Fitting a minibinder to a GntR family regulator

A tyrosine on one of the target's strands is the landmark of this site, with a strand and a helix of the starting binder meeting around it. The target is a GntR family transcriptional regulator from Neobacillus, possibly just one domain of it, and the binder is a 70-residue miniprotein.

Target sequence: MKVTKKGNQPLYKQIADYIRQKVDDGEWSVGYQIPPEIRLCEQFNVSRITIVKALERLVEEGLLVREQGKGTFVALPALSTESVELMSFTEEMKRKGKNPGSKVLSKSWSKPNIGIRERLKLGPSERVLSIKRLMMADDLPLGIQTSYLPEKHFPELMNHVTDNVSLYSVLQEHYGTIITQAIETYRAVQLDEEEKELLEVEHTETGFKVERLSFVGDMPVEFVHSIMRADHTYYSVKLVRKGF

Starting binder: SYAEIQIRYRFSSSDSDDADDFFFNPYLRVAVMLLLRAAEDGVDLDDARRLLRAIAKRYNAEISLRDVDS

Predicted structure:
Amino acid sequence: MKVTKKGNQPLYKQIADYIRQKVDDGEWSVGYQIPPEIRLCEQFNVSRITIVKALERLVEEGLLVREQGKGTFVALPALSTESVELMSFTEEMKRKGKNPGSKVLSKSWSKPNIGIRERLKLGPSERVLSIKRLMMADDLPLGIQTSYLPEKHFPELMNHVTDNVSLYSVLQEHYGTIITQAIETYRAVQLDEEEKELLEVEHTETGFKVERLSFVGDMPVEFVHSIMRADHTYYSVKLVRKGF
Amino acid sequence: SYAEIQIRYRFSSSDSDDADDFFFNPYLRVAVMLLLRAAEDGVDLDDARRLLRAIAKRYNAEISLRDVDS
């Protein structure tokens, strides 16, 4: 196949469109290895720079994926960022004019258990603020979040955290703290009876456990344990594969 | 649950507007939850890892996957 400089479209866009059509038509299926750049240069009679630009565009769009040392492959269309319509419950609620919110269920100063103490790099006598919140969109419970924040970094934090308050805004505005990195761990769990009652879940026993450790640079400043309902996390998936 | 996914987020000053108290990068969180469900249904984990790395790169995150005993 040849590309031309005719019309208003740059060569790299013409090549990208050709590749996209091969994928969309199903001629190149998920996992298909794209020909090496040198072969594409020969096939299209164009420079390497033009091919690299076309492929980089398609990788950026999520249609292709590079594997170092192995080549470039057609990405899974159902889960590519560009071909998957992921609609979080929160995004859907914003489209409907609903607002995220929270209700403080409890807050207290205490010495944390050893697991939390080690994660936050605290001494044996150092306290944390424990904040348990029901996270909501208007009146709909979404999850139960328990945050642990060291008193040494956030003295008197309890006084600043009430219903519908953004904790991270408080950290920035009152303490000058801006989270620079975080580690989150995700797994599926079974909801217990208290969690089902708080989340108003009637028909599913499955939720997600999310643990987050947040940092300013390399200094841990917050540990979070969240239990999320599974039955209001939904998505739209558009599969574009011939023969399925 | 049979799988555990760990994600490291790195923020620049320009990326701080995407942070949320509860929904820390909500598109990536939803994608991870979908992949956990798909792994239970027998989706090829190499393809899922490949896609999740592409999504994580788009949102300036690093990812690692850990197998968890069932």
């Amino acid at each position: 196949m040849k590309v031309t400089k005719k019309g208003n479209q740059p060569l790299y866009k013409q090549i990208a469109d050709y590749i996209r059509q091969k994928v969309d038509d199903g001629e190149w299926s998920v996992g298909y290895q794209i020909p090496p750049e040198i072969r594409l240069c020969e096939q299209f009679n164009v420079s390497r720079i033009t091919i690299v630009k076309a492929l980089e565009r398609l990788v950026e769009e999520g249609l292709l994926v590079r594997e170092q040392g192995k080549g470039t492959f057609v990405a899974l269309p159902a889960l590519s960022t560009e071909s998957v319509e992921l609609m979080s419950f929160t995004e859907e609620m914003k489209r409907k004019g609903k607002n995220p919110g929270s209700k403080v269920l409890s807050k207290s100063w205490s010495k944390p258990n050893i697991g939390i103490r080690e994660r936050l790099k605290l001494g044996p006598s150092e306290r944390v603020l424990s904040i348990k919140r029901l996270m909501m969109a208007d009146d709909l419970p979404l999850g139960i979040q328990t945050s642990y924040l060291p008193e040494k970094h956030f003295p008197e934090l309890m006084n600043h955290v009430t219903d519908n308050v953004s904790l991270y805004s408080v950290l920035q505005e009152h303490y000058g703290t801006i989270i620079t990195q975080a580690i989150e761990t995700y797994r599926a769990v079974q909801l217990d009876e208290e969690e089902k009652e708080l989340l108003e879940v009637e028909h599913t026993e499955t939720g997600f456990k999310v643990e987050r450790l947040s940092f300013v640079g390399d200094m841990p400043v917050e540990f979070v344990h969240s239990i999320m309902r599974a039955d209001h996390t939904y998505y739209s998936v558009k599969l574009v594969r011939k023969g399925f | 649950s049979y799988a555990e996914i760990q994600i490291r987020y790195r923020f620049s000053s320009s990326d701080s507007d995407d942070a949320d108290d509860f929904f820390f990068n909500p598109y990536l969180r939803v994608a991870v939850m979908l992949l956990l469900r798909a792994a239970e249904d027998g989706v090829d984990l190499d393809d899922a890892r490949r896609l999740l790395r592409a999504i994580a790169k788009r949102y300036n995150a690093e990812i690692s996957l850990r197998d968890v005993d069932s």

That tyrosine is Tyr186. The binder's strand pairs with the target between Thr180 and Tyr186, and a binder loop reaches toward Arg133 and Tyr168. Every structure and effect here is computed, and none has been confirmed by experiment. Substitutions are always in the binder, their contact partners are in the target, and the parent sequence is the best design so far.

We begin with L34A+D47T+A54Q. Leu34, in the binder's second helix, rests against Tyr235, while Asp47 and Ala54, in the third, have no consistent partners. The predicted direction of binding is upward, and this becomes the parent sequence. Ala34 grazes Leu76, Thr47 meets Gly31, and Gln54 just reaches Val65, Glu67 and Leu79. The helices may sit better, though no single substitution can take the credit.

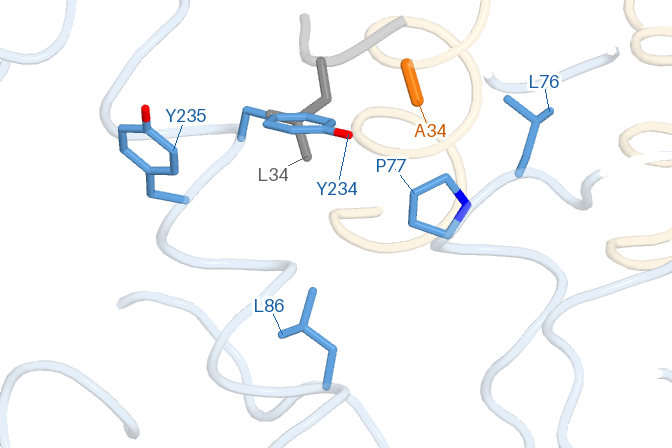
L34A near target Leu76 and Tyr235, with the old side chain gray, the new one orange and target residues blue. Only one of the repeated predictions is pictured each time, with dashes for its possible hydrogen bonds; the text follows the consensus of the predictions, so the two can differ.

Q54N+Y59W alters light third-helix contacts, those of Gln54 and that of Tyr59 with Ala78. Put simply, the pair is predicted to make the binder stick less tightly, and it is dropped. The variant cannot be placed reliably, so contacts offer no explanation.

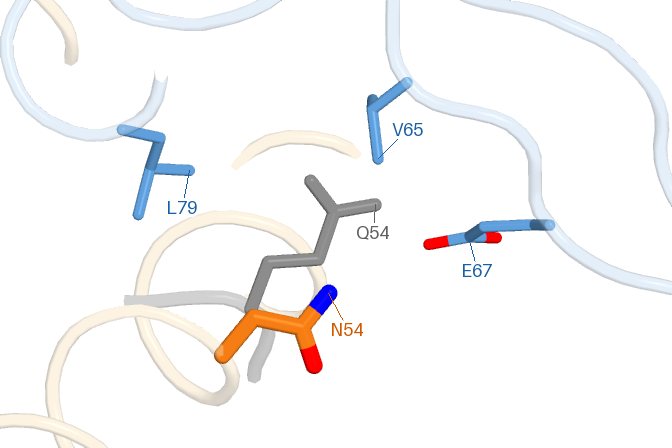
Q54N overlaid on the parent's pose, beside target Val65, Glu67 and Leu79.

In the binder's strand, I7Q replaces an isoleucine that lies against Tyr186 and shares a backbone hydrogen bond with Glu184. The change greatly decreases predicted affinity and is discarded. No dependable pose emerges, but glutamine could make the same backbone bond, so the likely loss is nonpolar cover for the tyrosine ring.

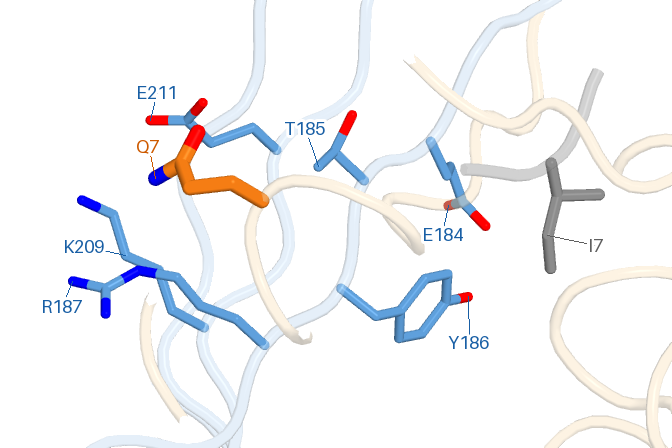
I7Q overlaid on the parent's pose, near target Glu184 and Tyr186.

R50N removes a third-helix arginine that forms a salt bridge with Glu67 and leans on Phe73. Predicted binding moves downward, so Arg50 stays. The variant's placement is uncertain, but short, neutral asparagine presumably supplies neither the charge nor the reach.

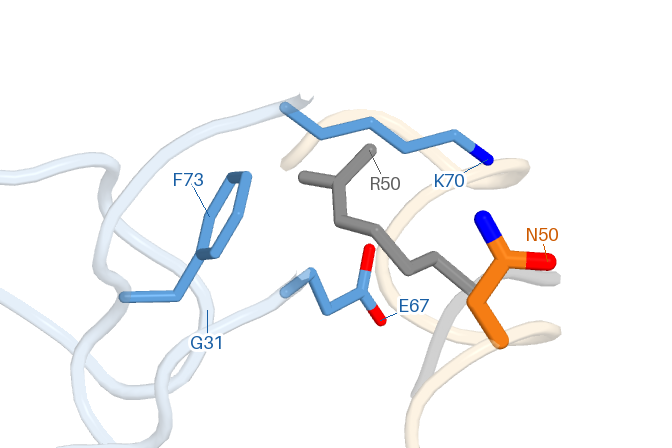
R50N overlaid on the parent's pose, facing target Glu67 and Phe73.

I5V+Q54N combines Ile5, whose backbone bonds to Tyr186 in the strand pairing, with the lightly engaged Gln54. This binder is expected to stick less tightly and is set aside. Val5 keeps the bond, but Asn54 has no regular partner, the pose shifts, and binder Tyr27 and Val30 lose Leu86 and Val237. Asparagine may be too short, although Q54N is never tested alone.

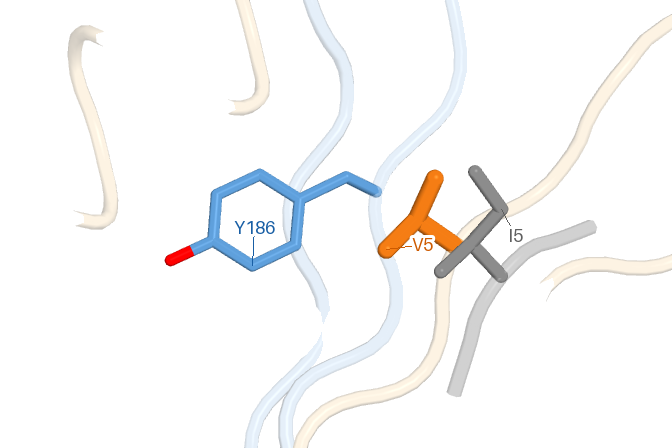
I5V beside target Tyr186.

F24P+V30A changes the loop's Phe24, which touches Tyr168, Ala182 and Arg212, and the second helix's Val30, which touches Val237. Together they decrease computed affinity, and the parent sequence stands. There is no trustworthy pose, though both give up nonpolar surface and proline also constrains the loop.

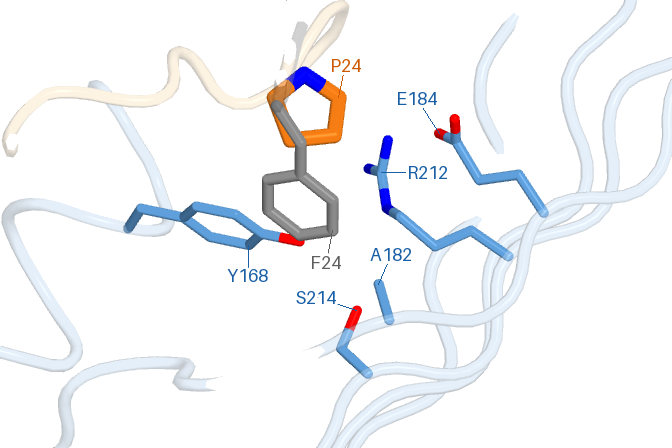
F24P near target Tyr168, Ala182 and Arg212.

I5F+A31G revisits Ile5, with its backbone bond to Tyr186, and changes Ala31, a second-helix residue brushing Leu76 and Ala78. Predicted binding heads sharply downward, and neither is kept. The complex is too uncertain to read. Glycine may loosen the helix, or the ring may fit poorly.

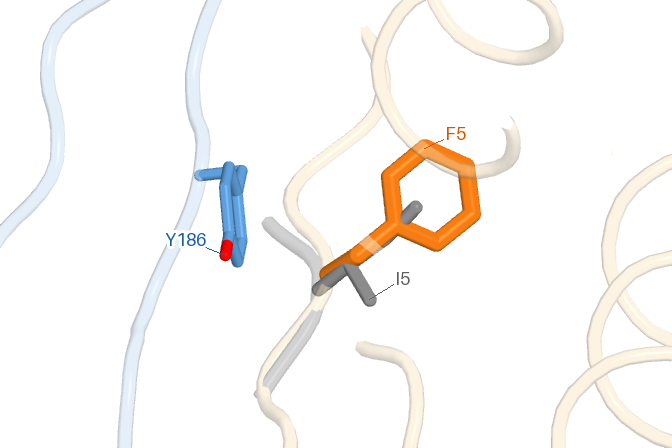
I5F next to target Tyr186.

In R10P+F22L+F24P, the strand's Arg10 starts out hydrogen-bonded to Gln181, the loop's Phe22 against Met135, Leu142 and Met228, and Phe24 against Tyr168, Ala182 and Arg212. The trio is predicted to loosen the binder's hold and is dropped. Pro10 loses the hydrogen bond, Leu22 loses Leu142, and Pro24 retains only Arg212. New contacts from binder Phe11 and Ser13 apparently cannot compensate.

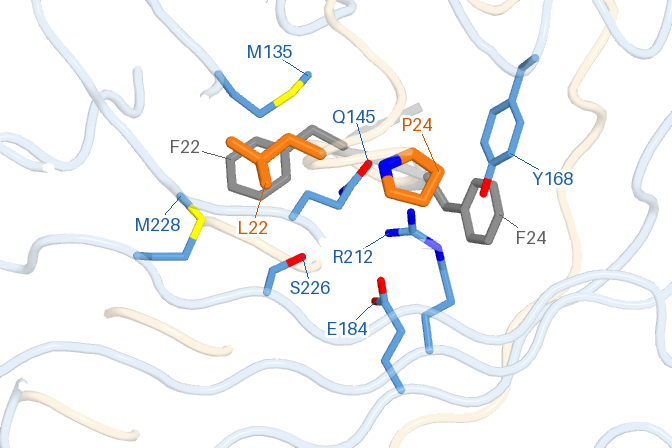
F22L and F24P among target Met135, Tyr168, Arg212 and Met228.

R37Q changes a second-helix arginine that only skims Phe208 and Ala230. It increases predicted affinity and joins the parent sequence. Gln37 skims the same residues, while Leu76 trades binder Leu51 for Ala34. The contacts hardly explain the gain, but a neutral side chain may better suit these nonpolar neighbors.

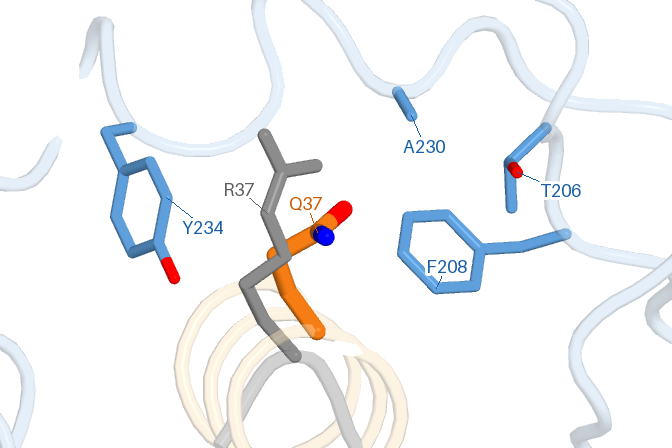
R37Q near target Phe208 and Ala230.

F11V+M33L involves the strand's Phe11, which lies along Ile179, Thr180 and Gln181, and the second helix's Met33, which touches Tyr186, Phe208, Met228 and Thr233. Modelled binding turns steeply downward, and the pair is discarded. Val11 keeps its partners and its backbone bond to Thr180, while Leu33 loses Thr233. This design cannot apportion the damage.

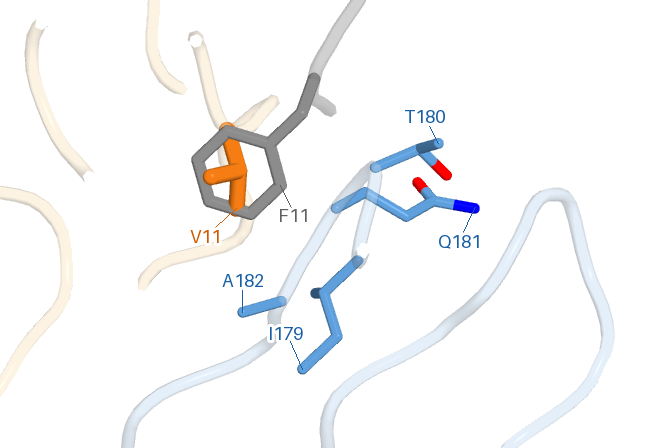
F11V, from the paired design, beside target Ile179, Thr180 and Gln181.

F11V alone tests the ring lying along Ile179 to Gln181. Put simply, it is predicted to make the binder stick far less tightly, so Phe11 stays. Valine again has the same partners, but probably covers them less fully. Binder Ala34 and Tyr59 also lose their holds on Leu76 and Ala78. F11V is therefore enough for a large loss without M33L.

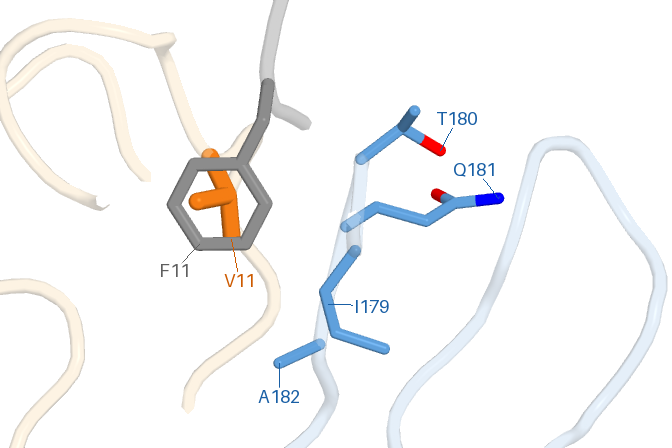
F11V alone, against target Ile179, Thr180 and Gln181.

R29T+L51I spans the second and third helices. Arg29 forms a salt bridge with Glu184 and both touches and hydrogen-bonds to Tyr186, close to the positive Arg212. Leu51 touches Val30 of the target. The change increases predicted affinity, giving a new parent sequence. Thr29 keeps the Tyr186 interactions, Ile51 meets Leu76, and binder Asp21 gains hydrogen bonds to Ser166 and the Tyr168 backbone. Relieving charge repulsion may outweigh the lost salt bridge, though Ile51 could be responsible.

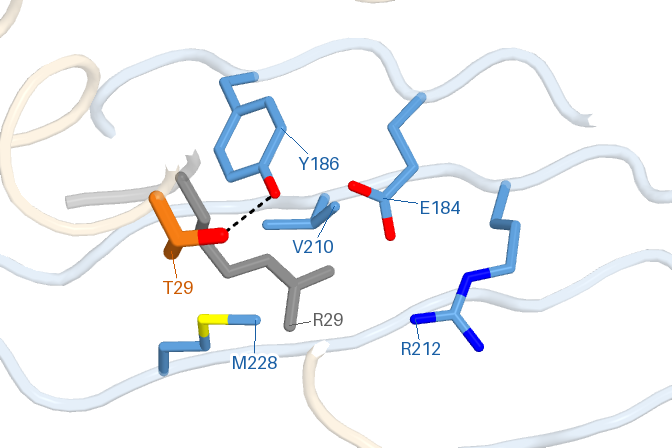
R29T among target Glu184, Tyr186 and Arg212.

D21Q replaces the loop aspartate that pairs with Arg133 and hydrogen-bonds to Ser166 and the backbone of Leu167 and Tyr168, while its own backbone bonds to Gln145 and Arg212. The predicted direction is strongly downward, and Asp21 is retained. Gln21 keeps only the Gln145 bond and touches Met135. The pose shifts, and binder Arg50 loses Glu67. This pocket seems to need a short, negatively charged side chain.

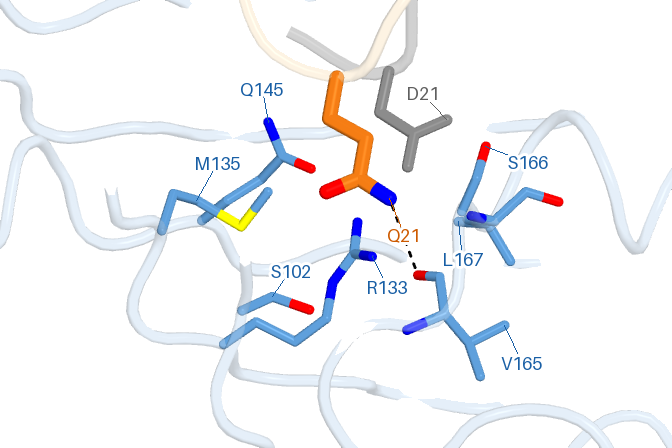
D21Q near target Arg133, Gln145, Ser166 and Leu167.

D17F+L36V changes Asp17, in the first helix and just within reach of Gln172, and Leu36, in the second and against Tyr186, Arg187 and Phe208. The binder is expected to stick about as before, so the parent sequence is unchanged. Phe17 finds Tyr168 and Ile179, and Val36 adds Ala188. Extra contacts evidently need not help, or the effects may cancel.

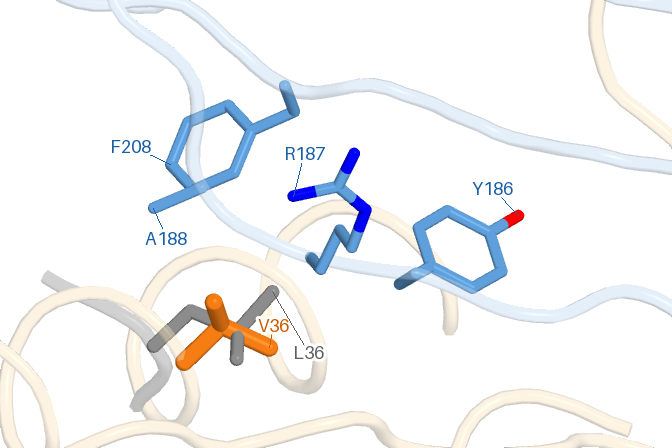
L36V beside target Tyr186, Arg187, Ala188 and Phe208.

In E4S+F11L+Y27L, the strand's Glu4 initially touches Thr185 and Phe11 spans Ile179 to Gln181, while the second helix's Tyr27 rests on Met87 and bonds to its backbone. The combination greatly decreases predicted affinity and is dropped. Ser4 makes only glancing contact, Leu11 loses Gln181, and Leu27 moves to Leu86 without the hydrogen bond. This fits a need for the ring at position 11, although the others may contribute.

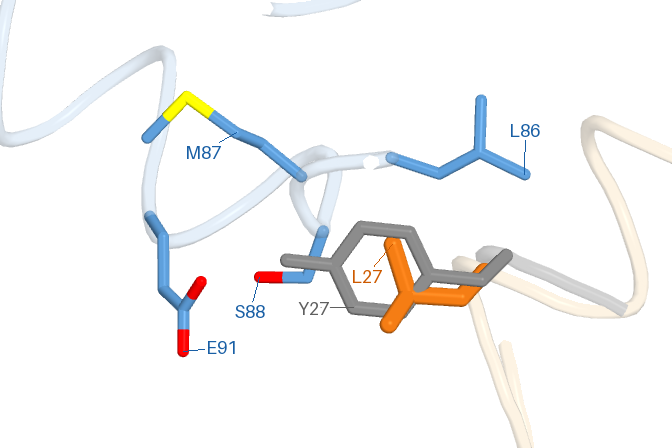
Y27L near target Leu86 and Met87.

The best design overall carries R29T+L34A+R37Q+D47T+L51I+A54Q. It has a confidently modelled interface and is predicted to bind far better than the starting binder.

Final binder: SYAEIQIRYRFSSSDSDDADDFFFNPYLTVAVMALLQAAEDGVDLDTARRILRQIAKRYNAEISLRDVDS

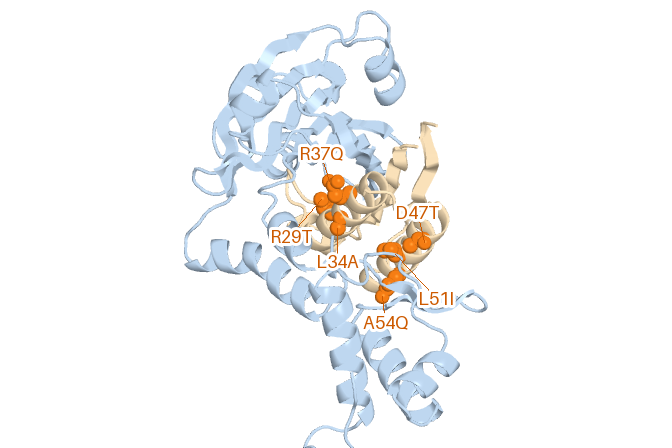
The final complex, with the target pale blue, the binder pale orange and side chains that differ from the start as orange spheres.

The predictions favor a binder that pairs a strand with target Thr180 to Tyr186, with nonpolar Ile7 against the tyrosine and aromatic Phe11 along Ile179 to Gln181. They favor a short acid at binder position 21 for the Arg133 pocket and a long, positive side chain at 50 for Glu67 and Phe73. Neutral glutamine is preferred to arginine at 37, near target Phe208.

On weaker evidence from combined substitutions, the predictions favor phenylalanines at binder positions 22 and 24, threonine at 29 beside target Tyr186, alanine at 34 and isoleucine at 51 against target Leu76, and glutamine at 54. They argue against a polar residue at 7, a smaller one at 11 and loss of charge at 21 or 50, and more tentatively against proline in the loop or glycine in the second helix.